Recognition of ribosomal protein mL53 by a helical minibinder

The target, mL53, is a protein of the large subunit of the mitochondrial ribosome. Its site was largely helical, with a leucine-rich segment near the N terminus, a hydrophobic stretch toward the C terminus, and loops beside them carrying asparagine, leucine and aspartate. The starting binder was a three-helix protein of 92 residues.

Target sequence: MGQLGVALRTLRSNVNLFRAIAKCQVAFDPYDYRSVSAREFLRRVNSPRVRRANPRLVVEATVRDGGGSGGAELVISFLDGRTLTLQPLDVDVKTIEREIALNIPVLTIYKLFEEETSGSAGFKG

Starting binder sequence: SDAIEELVDAHDRTIDVSIDLVEKGAKDKKVRKEYRKEFKEARDKMKDFLKSLEEGEKEDKDEEDKEDRKELKRFVRRWIEGADIAIELLSR

Folding the sequences together gives this model.
Amino acid sequence: MGQLGVALRTLRSNVNLFRAIAKCQVAFDPYDYRSVSAREFLRRVNSPRVRRANPRLVVEATVRDGGGSGGAELVISFLDGRTLTLQPLDVDVKTIEREIALNIPVLTIYKLFEEETSGSAGFKG
Amino acid sequence: SDAIEELVDAHDRTIDVSIDLVEKGAKDKKVRKEYRKEFKEARDKMKDFLKSLEEGEKEDKDEEDKEDRKELKRFVRRWIEGADIAIELLSR
């Protein structure tokens, strides 16, 4: 793995990303092979490292209807009340972490100002 | 390695400030000014890292390096965009 690949792994595995998250809701069909990464993500957010970084993080898991086609869904609730919904079907856990990392800090503070400037809260290039 | 640690620290600082803003609110102009400075400092470090990524494009040896650099640039650009929005919001 090259230095750029090591840097990417460092960014995606940064447990401090979870400090901006209030809740992770994970639903998955345990017999659906496409949902393996959702289960892997569930293990990571319950890890001692994540618990130390954010002791207040709430993690909820739901087992979906079996039969192998129930898929998976993740709902990530940020501290400001915004949510990120992912359906990680046949993707790896690094993709899940990537999507979460790409949405912090934008999701964390953006909503604080929506009410002040109704309708004008877009990005400018 | 030191450059990636500085980038991660800059991003971690934006997380710290964001958490404080959520808890304290953003109505006090003195608070807005202090935290705007924090986002500006972090953004500047992110821009420095992005510049070094762009300067290094000619050193890529294979397709894996090119793809990893592209992905790193995507992260850093996204974080700079987020910081720019925060700076703009805190300037009101």

All structures were modelled, and every judgment of binding came from a prediction for the interface, with nothing measured. Each mutant was made from the working design, the best so far, and compared with it. Substitutions always refer to the binder.

The first mutant combined L72F, R74Q and L89N in the third helix. L72 had rested on target L4, A7, L8 and L11, R74 on target L102 near the like-charged R98, and L89 on target Y110 and F113. The calculation disfavored the combination. F72 kept the same partners and Q74 hydrogen-bonded to R98, but N89 lost Y110 and the first helix shed hydrophobic contacts. These losses may have outweighed the relief of charge repulsion.

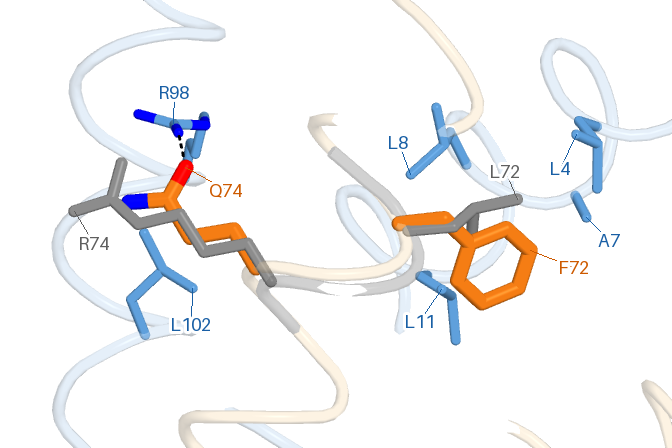
L72F and R74Q near target L4, A7, L8, L11, R98 and L102, with old side chains gray, new ones orange and target residues blue. Each close-up shows one of several predicted models, with close polar atoms joined by dashes; some don't hold up in repeat predictions, and the text doesn't count them.

E71L, R78E and G82M came next. E71 had formed a salt bridge with target R98, R78 had hydrogen-bonded to the backbone of target L102, and G82 had only grazed target V106. The predicted effect was negative. E78 took over the bridge and M82 reached target P105 and V106, but the backbone bond disappeared and binder L72 lost most of its partners, suggesting a poorer hydrophobic fit.

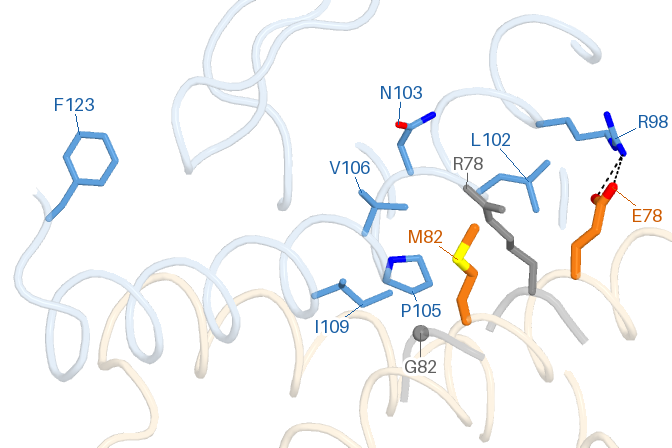
R78E and G82M near target R98, L102, P105 and V106.

Another mutant carried F39Y, R69E and E71K. F39, in the second helix, had touched target I109, R69 had touched target L4, and E71 had met target L8 and R98. This set was computed to be strongly unfavorable. The binder shifted, neither Y39 nor K71 held a steady contact, and E69 scarcely reached L4. Lysine facing R98 would replace attraction with repulsion, one plausible contributor.

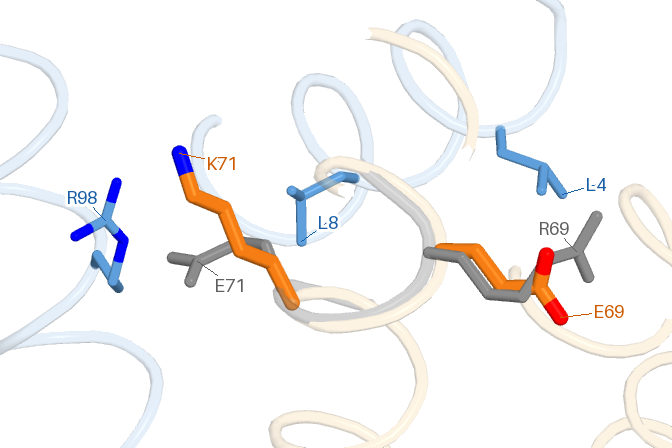
E71K and R69E near target L4, L8 and R98.

E71R, R74I and L89F replaced the glutamate paired with target R98, the arginine beside target L102 and the leucine against target Y110 and F113. They were heavily disfavored by the calculation. The binder could not be placed reliably, so contacts offered no explanation, although the charge at position 71 had again been reversed.

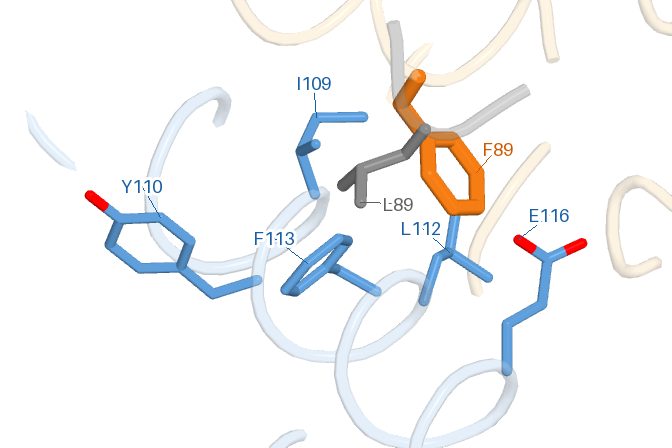
L89F near target I109, Y110, L112, F113 and E116.

V8T changed a first-helix valine that brushed target T10, L11 and N14. The predicted effect was neutral, and the substitution was not retained. Threonine made only glancing contact with N14. It resembles valine in size and branching, which probably made the exchange easy at this marginal position.

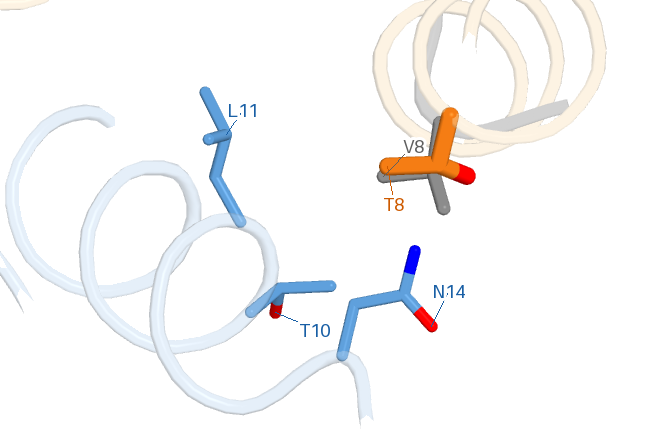
V8T near target T10, L11 and N14.

D12E lengthened an aspartate that hydrogen-bonded to target N14 and N16. The calculation strongly disfavored it. Glutamate lost these bonds and hardly met either asparagine. Since the charge was unchanged, the likely fault was reach: hydrogen bonds demand precise geometry, and an extra methylene can carry the polar group past its partners.

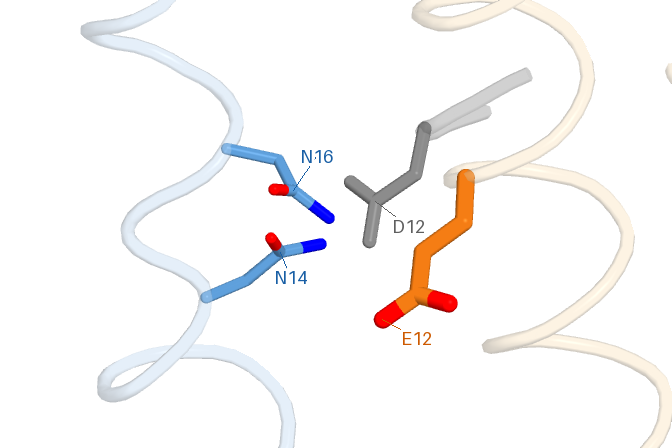
D12E near target N14 and N16.

V8E put a charge in place of the valine lying loosely beside target T10, L11 and N14. It was computed to be unfavorable. E8 settled against target L11, while binder L7, L72 and F75 all lost contact with that leucine. The longer, charged side chain apparently disturbed a hydrophobic cluster that the small threonine had spared.

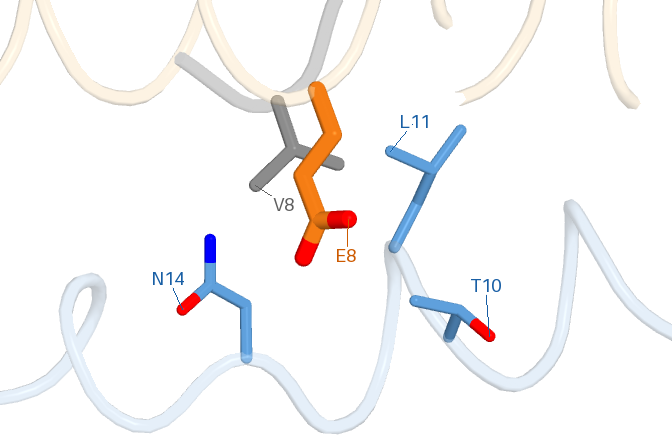
V8E near target T10, L11 and N14.

L7Y, A26V and G82Y enlarged three residues. L7 had touched target L11, the loop residue A26 had no steady partner, and G82 lay just within reach of target V106. The predicted effect was strongly negative. Y7 kept L11, V26 reached target L112, F113 and E116, and Y82 met target P105 and I109. Binder I15, L72 and F75 each lost a contact, so the added bulk may have come at the expense of the existing fit.

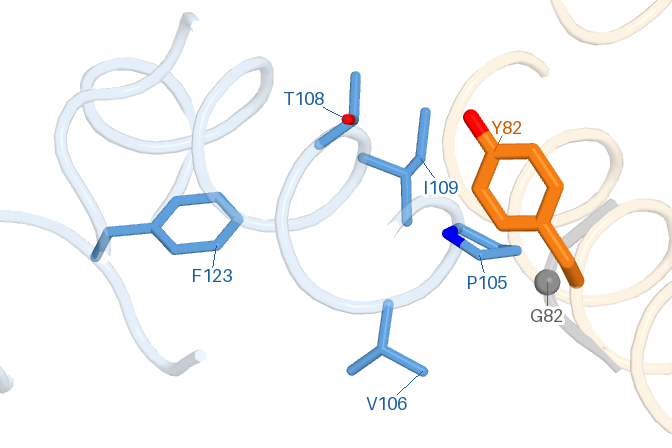
G82Y near target P105, V106, T108 and I109.

S18I was paired with L90M. S18 had sat against target T108, and L90 against target F113. The pair was disfavored by the calculation. I18 traded T108 for target L79 and I109, M90 added I109, and binder I15 moved from target L17 to R19. These exchanges did not clearly explain the result.

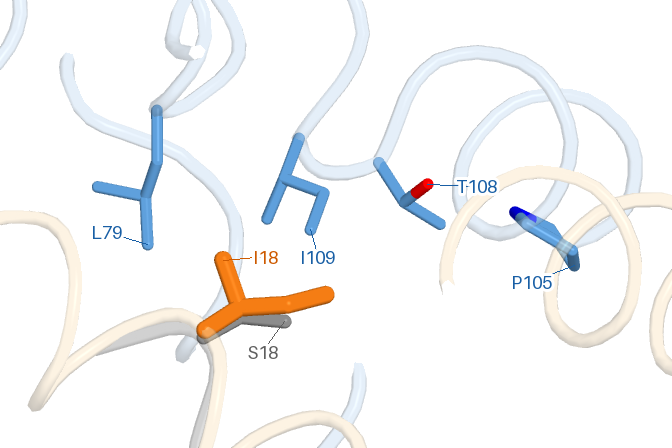
S18I near target L79, P105, T108 and I109.

S18F replaced the same serine, beside target T108, with an aromatic residue. This substitution was computed to be favorable and entered the working design. F18 kept T108 and extended to target A20, L79 and D80, while binder L21 gained target L112. The broad ring probably filled space between the target's helices and loop that serine left empty and the shorter, branched isoleucine could not span.

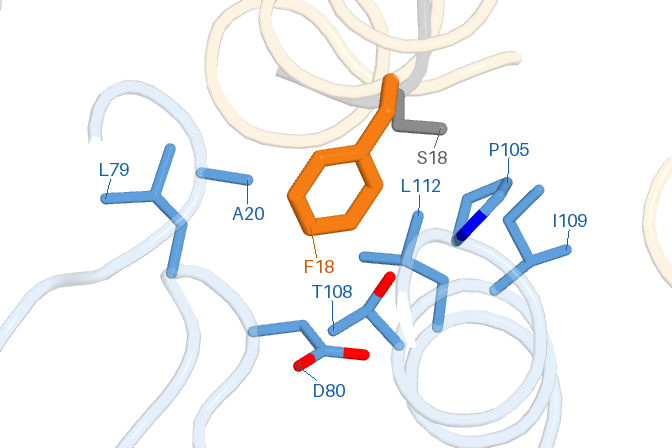
S18F near target A20, L79, D80 and T108.

L21I, F75M and W79Y were then combined. L21 had touched target L112, and F75 had spread across target L8, L11, R98, A101 and L102. W79 had rested on target L11 and hydrogen-bonded to the backbone of A101. The predicted effect was negative. I21 had no steady partner, M75 kept only L11 and L102, and Y79 kept L11 without the hydrogen bond. Thinner contact at all three positions was a likely cause.

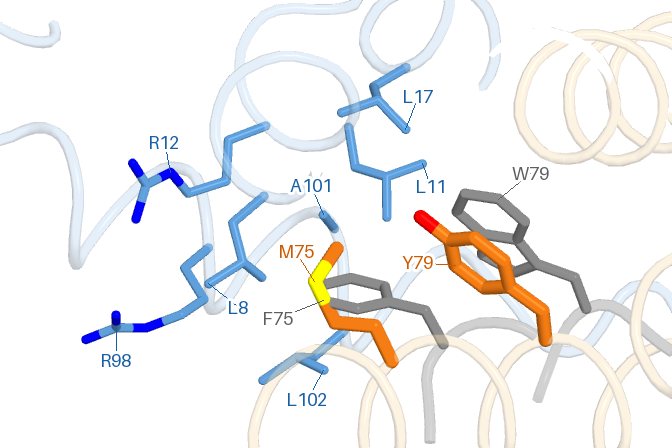
F75M and W79Y near target L8, L11, R98, A101 and L102.

W79Y was also made alone, removing the indole that met target L11 and the A101 backbone. The calculation disfavored it. Y79 lay against target P105 instead, and binder D12 lost its bond to target N16. In this background, tyrosine apparently could not reproduce the joint packing and hydrogen bonding of tryptophan.

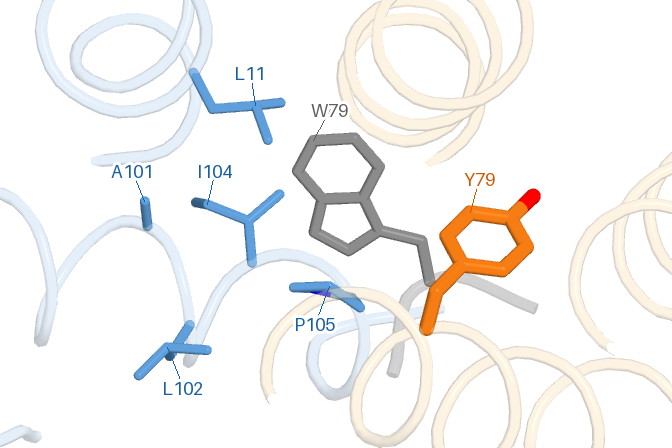
W79Y near target L11, A101 and P105.

The next mutant joined H11Q and R78V to W79Y. H11 and R78 had hydrogen-bonded to the backbone at target I104 and L102, respectively, and W79 to that at A101. The predicted effect was positive, and all three were carried forward. The binder shifted, with Q11 bonding to target N14 and the L11 backbone, V78 lying on target L102 and P105, and the backbone of binder A26 bonding to target E115. Y79 had no steady contact. Because W79Y alone had been disfavored, the gain presumably depended on one or both companions and the altered placement.

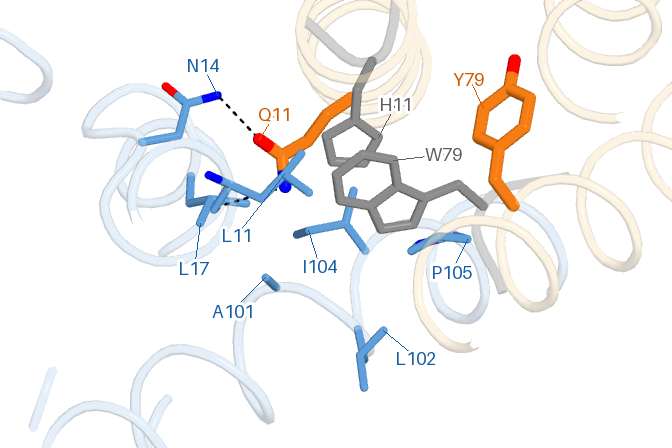
H11Q and W79Y near target L11, N14, L17, A101 and I104.

V8I and F18M followed. V8 had skimmed target T10, L11 and N14, and F18 had lain against target A20, L79, D80 and L107. The pair was computed to be markedly unfavorable. M18 kept the same neighbors and I8 pressed on T10 and L11, but binder Q11 lost its hydrogen bonds and D12 lost its bond to target N16. Crowding by isoleucine or loss of the rigid ring could have unsettled this polar network.

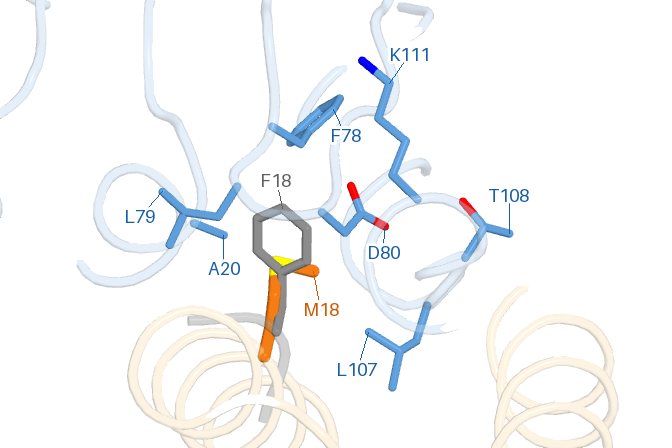
F18M near target A20, L79, D80 and L107.

D12N was combined with F75M. D12 had bonded to target N14 and N16, and F75 had covered target L8, L11, R12, R98, A101 and L102. The calculation favored this mutant, which became the working design. N12 kept both bonds and lay closely against N16, while M75 retained L11, R12, R98 and L102. Asparagine has the reach of aspartate, which likely preserved the geometry that glutamate had spoiled. Neither substitution was made alone, and F75M had appeared in a disfavored mutant, so the credit could not be divided.

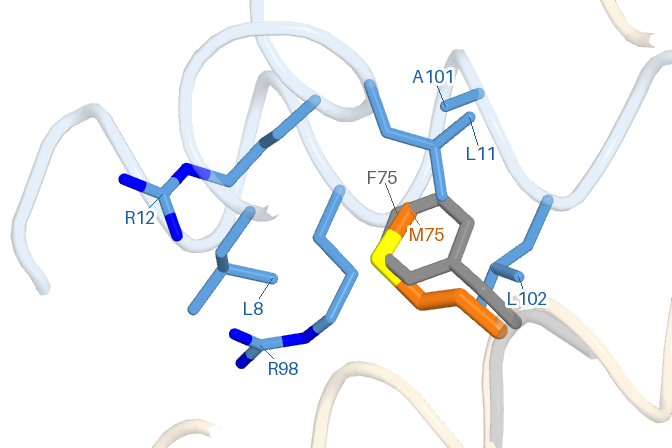
F75M near target L11, R12, R98 and L102.

F39S removed a second-helix ring that now touched target T108. The predicted effect was strongly negative. S39 made no steady contact, and binder I4, V8 and Q11 lost interactions far from the substitution. The phenylalanine may have supported the binder's helical bundle as well as touching the target.

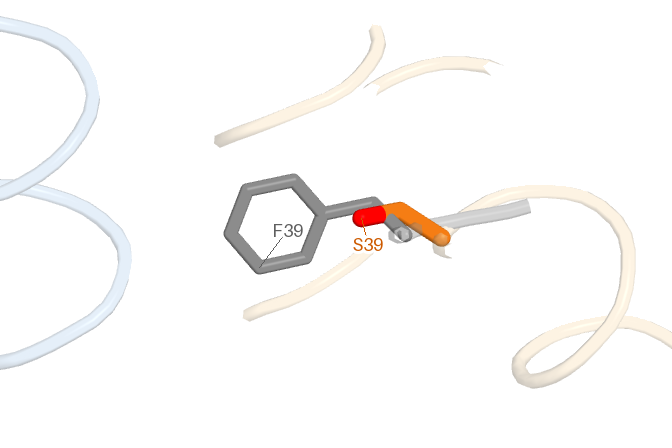
F39S, with the old binder laid onto the new pose and no target residue close enough to be drawn.

The best design overall carried H11Q, D12N, S18F, F75M, R78V and W79Y. The calculation favored it by a wide margin over the start, and its interface was modelled with confidence.

Final binder sequence: SDAIEELVDAQNRTIDVFIDLVEKGAKDKKVRKEYRKEFKEARDKMKDFLKSLEEGEKEDKDEEDKEDRKELKRMVRVYIEGADIAIELLSR

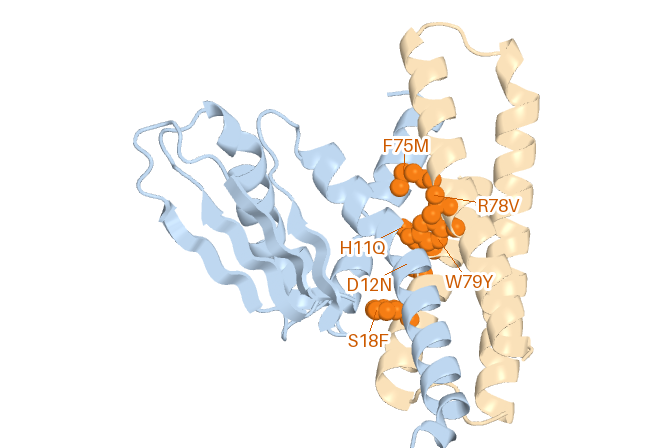
The final complex, with the target pale blue, the binder pale orange and side chains that differ from the start as orange spheres.

Against mL53, the predictions favored hydrophobic coverage joined to precisely spaced polar groups. On the binder's first helix, they favored phenylalanine at 18, between target A20, D80, L107 and T108, and a short hydrogen-bonding residue at 12, facing target N14 and N16. Glutamine at 11 extended that network in the best design. F39 was worth keeping, as both mutants that replaced it were strongly disfavored.

On the third helix, the preferred design used L72, M75 and V78 to cover target L4, A7, L8, L11, L102 and P105, with Y79 finally bonding to the A101 backbone. The choices at 75, 78 and 79 were favored only in combinations. Binder E71 paired with target R12 and R98, and every mutant lacking it was disfavored, though each had other substitutions too. The predictions argued against glutamate at 8 or 12, a small residue at 39 and, less directly, positive charge at 71 or bulk at 82. New contacts were often not enough when they came with losses around target L11, N14 and N16.